Reading the interface between a minibinder and FliJ

The binder covers a mostly helical surface of FliJ, a flagellar protein from Pseudomonadota, where aromatic and aliphatic side chains lie among glutamines, histidines and charged groups. It is a 68-residue minibinder that meets this surface with two helices and the loop between them.

Target sequence: MSSLNSLTVAVDVASRKRDAARKVLQDALAAQQAARAQLDQLEDYARETESRWGMKADTAMQPEVMYHHYQFMNRLGHAASIQTGVVSDQAGRVENAQRALLEAELRLTSLRKVVDKRRHDLELQQMRRDQKQTDERAALQYRTASQGPQGQEY

Starting binder sequence: MSREEQLAIFFKELSMINGDIASVKQFRANSLAAGEKSANTAAQAFLDTIRQFKRYRRAIKRAIRRLQ

Co-folded model of the target and the binder:
């Protein structure tokens, strides 16, 4: 009984670890999707801004404003480049979370199988004890009946 | 191009820049909410971008004042 109880505690711990790994993966996937959405939005925004500036390039503009526009486009490109790295780093985070979840699921499945086998073995042991008890009672009744006043030799 | 045509362009751009600053501020807020180290690097880049937008806005405002 203590061995089964210890195994059951191990299953509970493994289940909680699997649930935690699942949460980590869910968070990693959500973060990856959000980072990709931001990258897409940045790239769309950069394209729209460059198009807006291109239309203005045919008009007279002060050099100071032109200079600041070019500096802004450079900074926007730099931010998009950094965001690309964020997306790339998060692919590794997702892969690690996937592997950790798989490992936790395999351990949980293994432990559940061990618990199920131990439970089955204990049930078989109980059935064998019950049958032995029944057989011993029947054998006692037979001996008692044959050993009455005329108990014989035999 | 006429003075009034140039002013109309600058006022339109000023309005768009205010929207742009709001948009990049949201990008930064999203990165800060993520709380990851690489996302914090992106948040700093967005802050730098906001600062450049504000410099651009100042330049447009100066250009408008010179034409008025």
């Amino acid at each position: 009984m203590s061995s089964l109880n210890s195994l059951t505690v191990a299953v509970d711990v493994a289940s909680r670890k699997r649930d935690a790994a699942r949460k980590v993966l869910q968070d990693a996937l959500a973060a990856q999707q959000a980072a990709r959405a931001q990258l897409d939005q940045l790239e769309d925004y950069a394209r729209e801004t460059e198009s807006r500036w291109g239309m203005k390039a045919d008009t007279a503009m002060q050099p100071e404003v032109m200079y600041h526009h070019y500096q802004f486009m450079n900074r926007l490109g730099h931010a998009a480049s950094i965001q690309t790295g964020v997306v790339s780093d998060q692919a590794g985070r997702v892969e690690n979370a996937q592997r950790a979840l798989l490992e936790a699921e395999l351990r949980l499945t293994s432990l559940r199988k061990v618990v199920d086998k131990r439970r089955h073995d204990l049930e078989l042991q109980q059935m064998r004890r019950d049958q032995k008890q029944t057989d011993e009672r029947a054998a006692l009744q037979y001996r008692t009946a044959s050993q009455g006043p005329q108990g014989q030799e035999y | 191009m006429s003075r009034e045509e140039q002013l109309a362009i600058f006022f339109k751009e000023l309005s768009m820049i205010n929207g742009d600053i709001a948009s990049v501020k949201q990008f930064r807020a999203n990165s800060l909410a993520a709380g990851e180290k690489s996302a914090n690097t992106a948040a700093q880049a967005f802050l730098d971008t906001i600062r450049q937008f504000k410099r651009y806005r100042r330049a447009i405002k100066r250009a408008i004042r010179r034409l008025q």

All structures here are modelled, so every effect on binding is a prediction and none is a measurement. Each round swaps one or more binder residues in the reference, which is the best design so far and at first the starting sequence.

Round 1. What happens on swapping Phe27 to Asp in the first helix, where the ring rests against target Gln38, Gln41 and Leu42?

Prediction: The swap is predicted to be strongly deleterious, and no reliable bound arrangement emerges. A short, charged side chain probably cannot replace the nonpolar cover that the ring gives this patch.

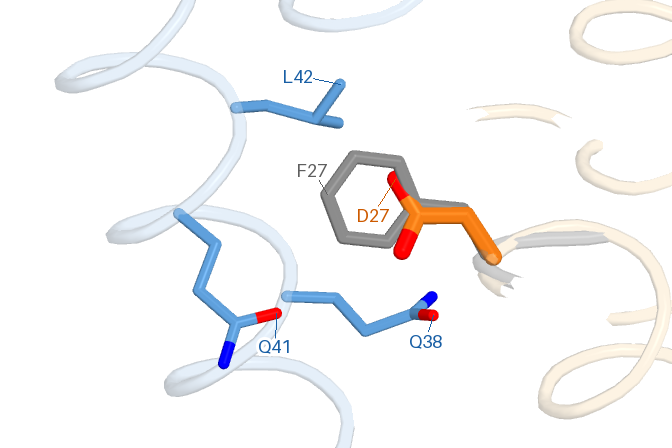
Phe27 to Asp, overlaid on the earlier design's pose, with the old side chain gray, the new one orange and target Gln38, Gln41 and Leu42 blue. In every panel, a dashed line is a polar contact in that particular model; only those that persist from model to model count as bonds in the text.

Round 2. Loop residue Glu36 forms a salt bridge with target Arg93, and Phe46 in the second helix touches target Leu42 and Ala79. How do Glu36 to Gln and Phe46 to Glu fare together?

Prediction: A strongly deleterious effect is predicted, leaving the binder's placement uncertain. Losing the charge pair or putting a carboxylate against nonpolar residues could each be responsible.

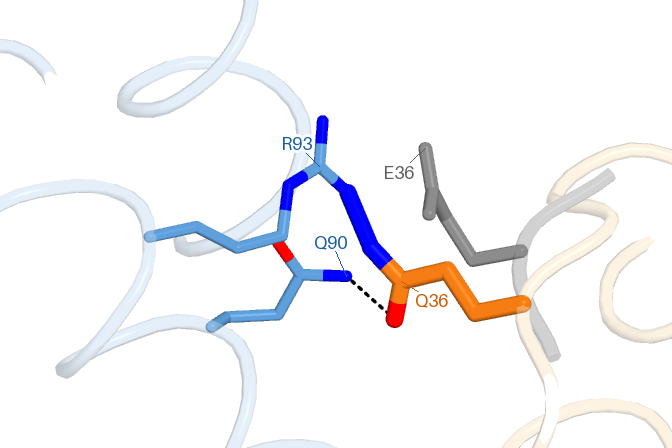
Glu36 to Gln beside target Gln90 and Arg93.

Round 3. Asn30 in the first helix hydrogen bonds to target Gln38, while Ala45 in the second touches target Ala79. What follows from Asn30 to Gln with Ala45 to Gly?

Prediction: The pair is predicted to be strongly deleterious, with no dependable complex. The longer amide may miss its partner, or glycine may loosen the helix.

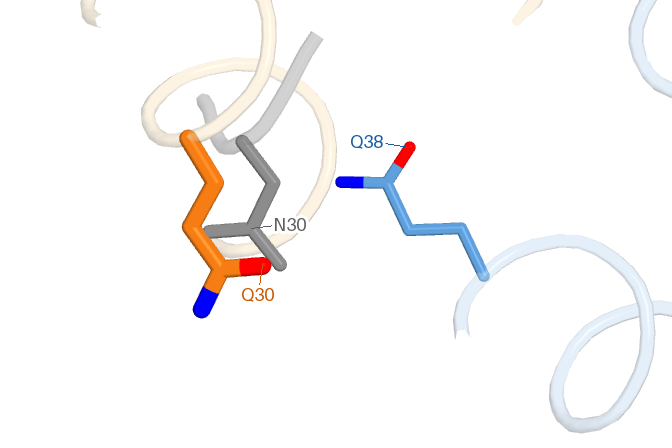
Asn30 to Gln beside target Gln38.

Round 4. Ala45 and Phe46 both meet target Ala79, and Phe46 also reaches target Leu42. What about Ala45 to Tyr with Phe46 to Leu?

Prediction: This is predicted to be deleterious, though less severely than the preceding swaps. The binder's position is unclear, so crowding by tyrosine and thinner packing by leucine remain only possibilities.

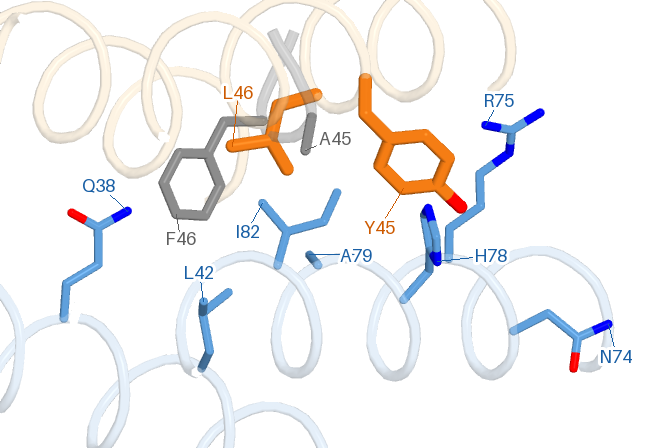
Ala45 to Tyr and Phe46 to Leu near target Leu42, Arg75, His78, Ala79 and Ile82.

Round 5. What does Phe27 to Ser do where the ring covers target Gln38, Gln41 and Leu42?

Prediction: Serine is predicted to be strongly deleterious, and the binder finds no convincing placement. Since serine is uncharged, lost nonpolar bulk is a likely problem shared with aspartate.

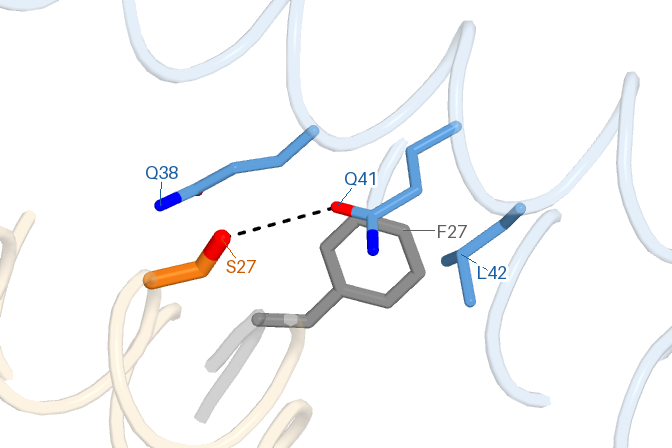
Phe27 to Ser beside target Gln38, Gln41 and Leu42.

Round 6. Phe27 and Phe46 converge on target Leu42 from different helices. How does Phe27 to Tyr with Phe46 to Met compare?

Prediction: The predicted effect is strongly deleterious, without a trustworthy bound structure. The added hydroxyl or the flexible methionine might disturb packing, but their effects cannot be separated.

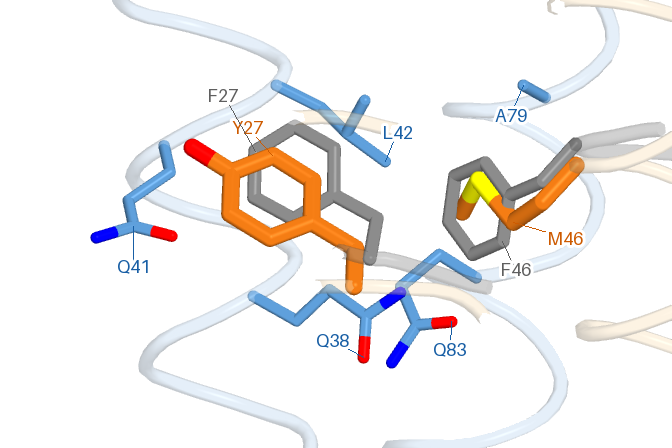
Phe27 to Tyr and Phe46 to Met near target Gln38, Gln41, Leu42, Ala79 and Gln83.

Round 7. Gln52 in the second helix lies against target Gln71, Phe72 and Arg75. What comes of Gln52 to Thr?

Prediction: It is predicted to be neutral and is not kept. Threonine retains only target Arg75, adding a hydrogen bond that may offset the lost packing. Binder Ala45 also loses contact with target Ala79.

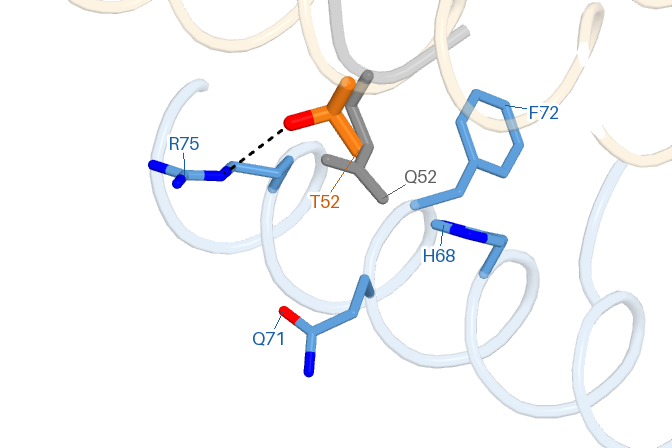
Gln52 to Thr among target His68, Gln71, Phe72 and Arg75.

Round 8. Phe46 contacts target Leu42 and Ala79, while Ile60, further along the same helix, only grazes target Val65. What is the effect of Phe46 to Val with Ile60 to Leu?

Prediction: Together they are predicted to be strongly deleterious, and the complex is poorly defined. Valine, shorter and less suited to helices, is the likelier cause, although it is not tested alone.

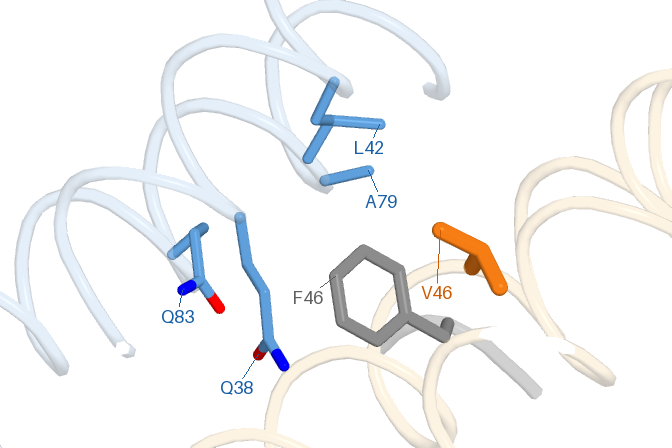
Phe46 to Val near target Gln38, Leu42, Ala79 and Gln83.

Round 9. Phe53 in the second helix sits against target Tyr45 and Phe72. What does Phe53 to Ala do?

Prediction: The swap is predicted to be strongly beneficial, and this variant becomes the reference. Ala53 still touches target Phe72, now joined by binder Ile17. Binder Ser23 replaces Asp20 as the hydrogen-bond partner of target Tyr45, and binder Ala45 reaches target Ile82. The large ring probably crowds the target's aromatics, and removing it may let both helices settle.

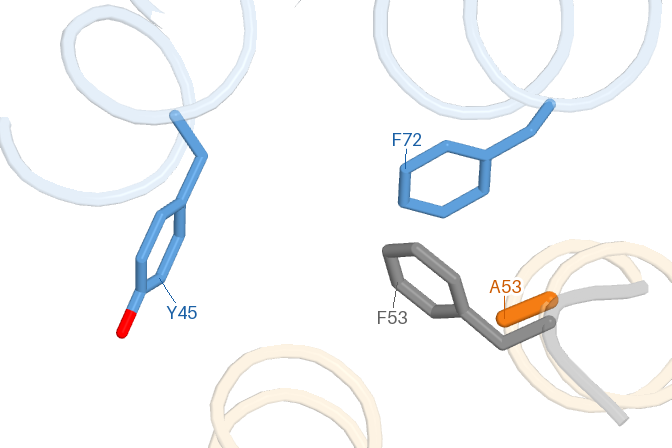
Phe53 to Ala beside target Tyr45 and Phe72.

Round 10. Asn40 in the second helix has no lasting contact with the target. How does Asn40 to Asp fare?

Prediction: A neutral result is predicted, and the reference stands. Aspartate also stays clear of the target, which probably explains the tolerance, though binder Met1 loses contact with target Thr59.

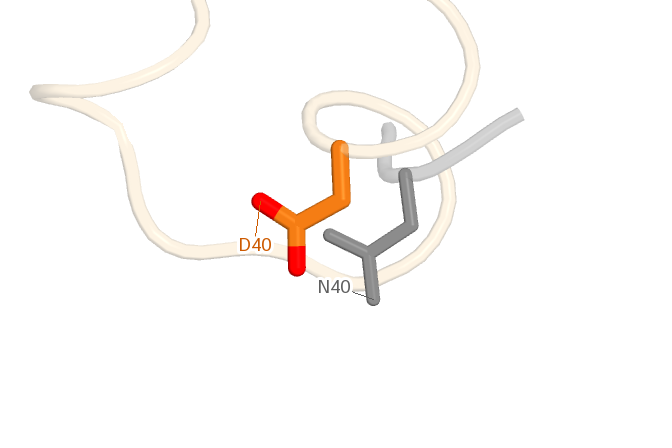
Asn40 to Asp, with no target residue near enough to draw.

Round 11. Gln52 now hydrogen bonds to target His68 besides touching target Gln71, Phe72 and Arg75. What happens with Gln52 to Tyr?

Prediction: Tyrosine is predicted to be neutral and is set aside. It keeps only target Gln71 and Arg75, while binder Arg55 leaves target His68 and binder Met1 leaves target Thr59. Position 52 seems to accept quite different shapes.

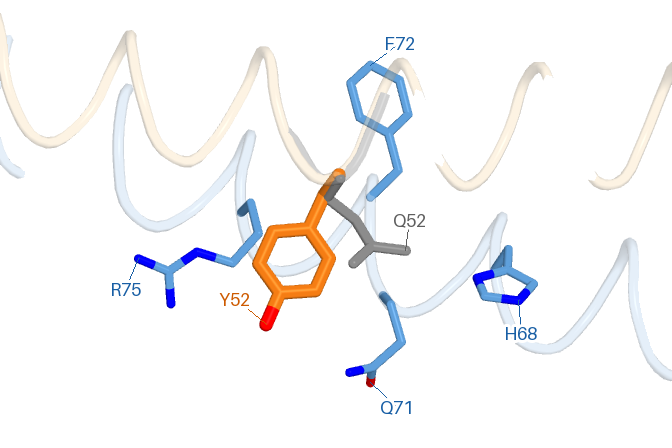
Gln52 to Tyr among target His68, Gln71, Phe72 and Arg75.

Round 12. Met16 in the first helix touches target Glu48 and Arg52, and Arg62 in the second forms a salt bridge with target Glu64. What about Met16 to Thr with Arg62 to Asn?

Prediction: The reference stays, as the pair is predicted to be neutral. Thr16 still meets target Arg52, Asn62 hydrogen bonds to target Glu64, and binder Phe10 gains target Met61. These contacts may make up for those lost.

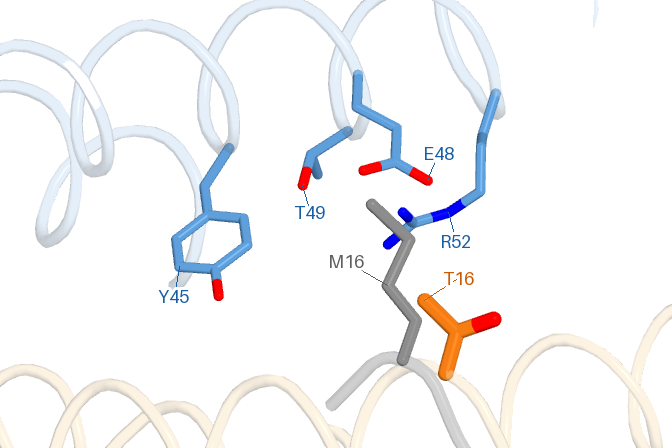
Met16 to Thr near target Tyr45, Glu48, Thr49 and Arg52.

Round 13. With Met16 against target Glu48 and Arg52, and Thr41 in the second helix against target Ile82, what do Met16 to Ser and Thr41 to Trp bring?

Prediction: They are predicted to be neutral and are not retained. Serine keeps target Arg52, tryptophan only brushes target Ile82, and binder Met1 loses target Thr59. Size appears to matter little at either swapped position.

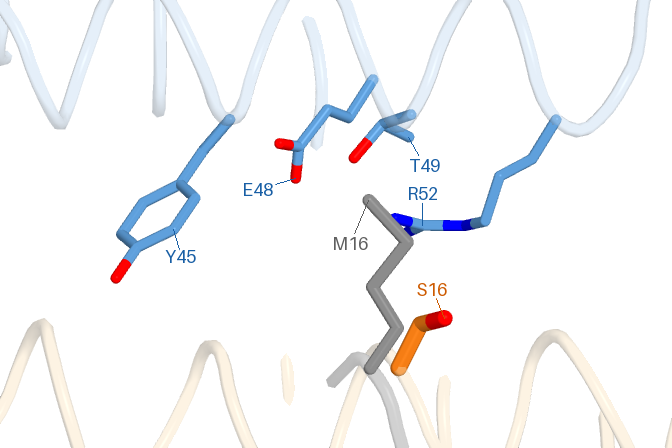
Met16 to Ser near target Tyr45, Glu48, Thr49 and Arg52.

Round 14. Glu13 in the first helix forms a salt bridge with target Arg52 and touches target Trp53. Tyr56 in the second hydrogen bonds to target Trp53 and His69 and also contacts target His68 and Phe72. What follows from Glu13 to Gln with Tyr56 to Gln?

Prediction: The pair is predicted to be beneficial, and both swaps enter the reference. Both glutamines lie against target Trp53, and Gln56 stays beside target His68 and His69. Binder Met16 and Ile17 also reach Trp53, and binder Asp20 regains its hydrogen bond to target Tyr45. Closer packing around the tryptophan may outweigh the losses, which include the salt bridge, the tyrosine's hydrogen bonds and Ile17's contact with target Phe72. Neither swap can be credited alone.

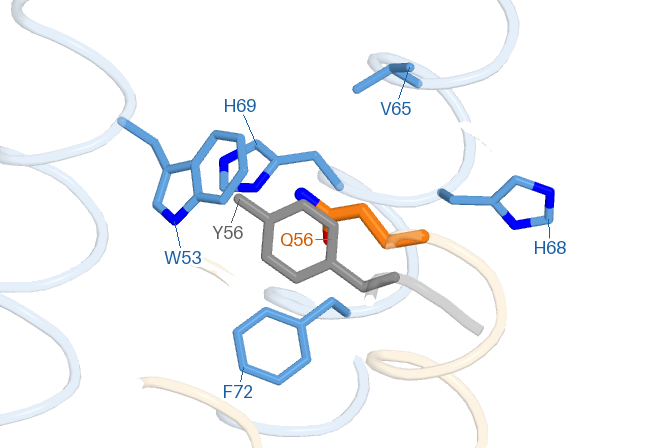
Tyr56 to Gln among target Trp53, Val65, His68, His69 and Phe72.

Round 15. Phe27 now covers target Gln38, Gln41, Leu42 and Tyr45, while Asp48 in the second helix hardly reaches target Arg75. How do Phe27 to Leu and Asp48 to Gln compare?

Prediction: The outcome is predicted to be neutral, so neither is kept. Leucine retains a backbone hydrogen bond with target Gln38 and packing against target Gln41, and Gln48 leans on target Arg75. A sizeable nonpolar group may suffice at position 27, at least in this background.

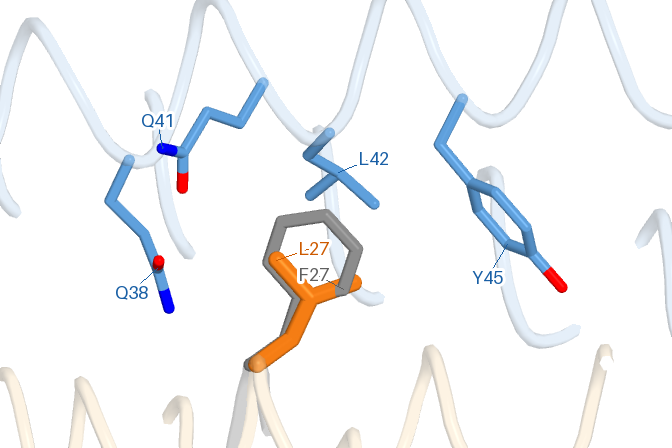
Phe27 to Leu beside target Gln38, Gln41, Leu42 and Tyr45.

Round 16. What does Thr41 to Lys do where threonine meets target Ile82?

Prediction: Lysine is predicted to be neutral, leaving the reference unchanged. It touches the same isoleucine, plausibly through its hydrocarbon stem.

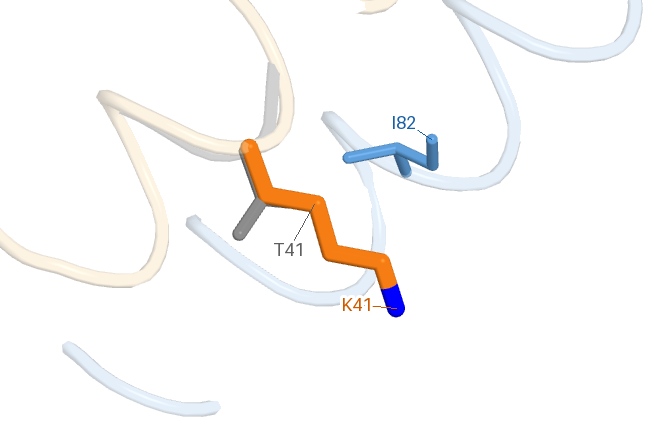
Thr41 to Lys beside target Ile82.

Round 17. Along the second helix, Asp48 skims target Arg75 and Ala59 contacts target Glu64 and Val65. What comes of Asp48 to Glu with Ala59 to Glu?

Prediction: These swaps are predicted to be neutral and are dropped. Glu48 rests on target Arg75, and Glu59 on target Glu64 and His68. The gains may balance the loss of binder Arg62's salt bridge to target Glu64 and binder Ala63's contact with target Gln62.

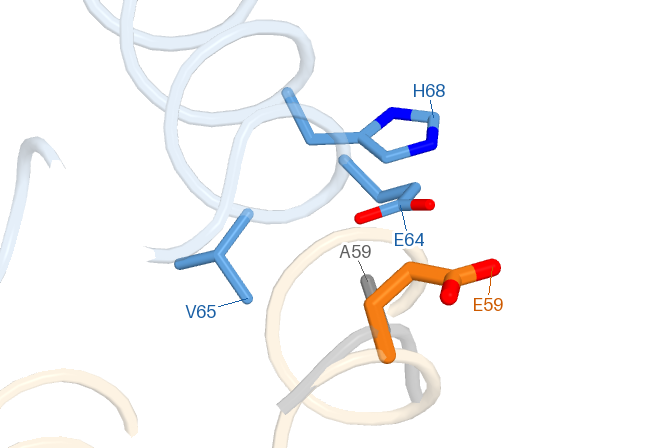
Ala59 to Glu near target Glu64, Val65 and His68.

Round 18. Gln13 touches target Trp53, and Arg62 pairs with target Glu64. What is the effect of Gln13 to Arg with Arg62 to Lys?

Prediction: A neutral effect is predicted, and the reference holds. Arg13 stays against target Trp53, which binder Ile60 now also touches, and Lys62 preserves the salt bridge. Both replacements seem to do their predecessors' jobs.

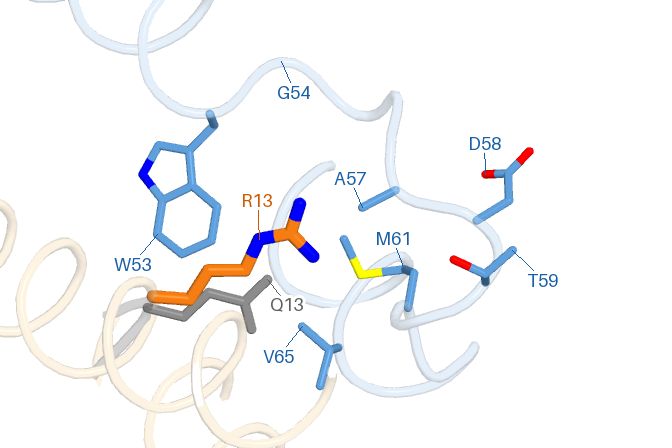
Gln13 to Arg near target Trp53, Asp58, Thr59, Met61 and Val65.

The best design overall comes from round 14 and carries Phe53 to Ala, Glu13 to Gln and Tyr56 to Gln. Together these are predicted to be strongly beneficial relative to the start, and the interface is modelled with confidence.

Final binder sequence: MSREEQLAIFFKQLSMINGDIASVKQFRANSLAAGEKSANTAAQAFLDTIRQAKRQRRAIKRAIRRLQ

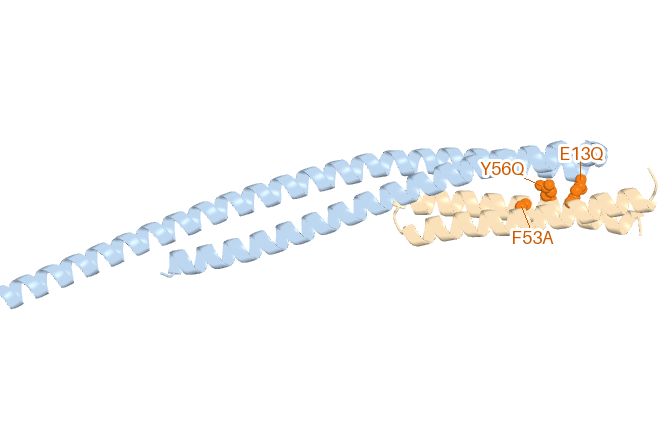
The whole final complex, with the target pale blue, the binder pale orange and side chains that differ from the start as orange spheres.

The predictions favor a small side chain at binder position 53, facing target Phe72, and the glutamine pair at 13 and 56 around target Trp53, with arginine also tolerated at 13. They favor nonpolar bulk at 27, phenylalanine or possibly leucine, beside target Gln38 and Gln41. Keeping Phe46 over target Leu42 and Ala79 looks prudent, since every variant replacing it fares worse, although each carries another swap.

In the final model, binder Asp20 makes polar links to target Tyr45, Arg52 and Trp53, binder Asn30 to target Gln38, and binder Glu36 to target Arg93, but none is tested in isolation. Binder positions 16, 40, 41, 48, 52, 59 and 62 tolerate the alternatives tried. The predictions argue against small polar or acidic residues at 27 and a bulky ring at 53, and suggest caution with glycine or tyrosine at 45.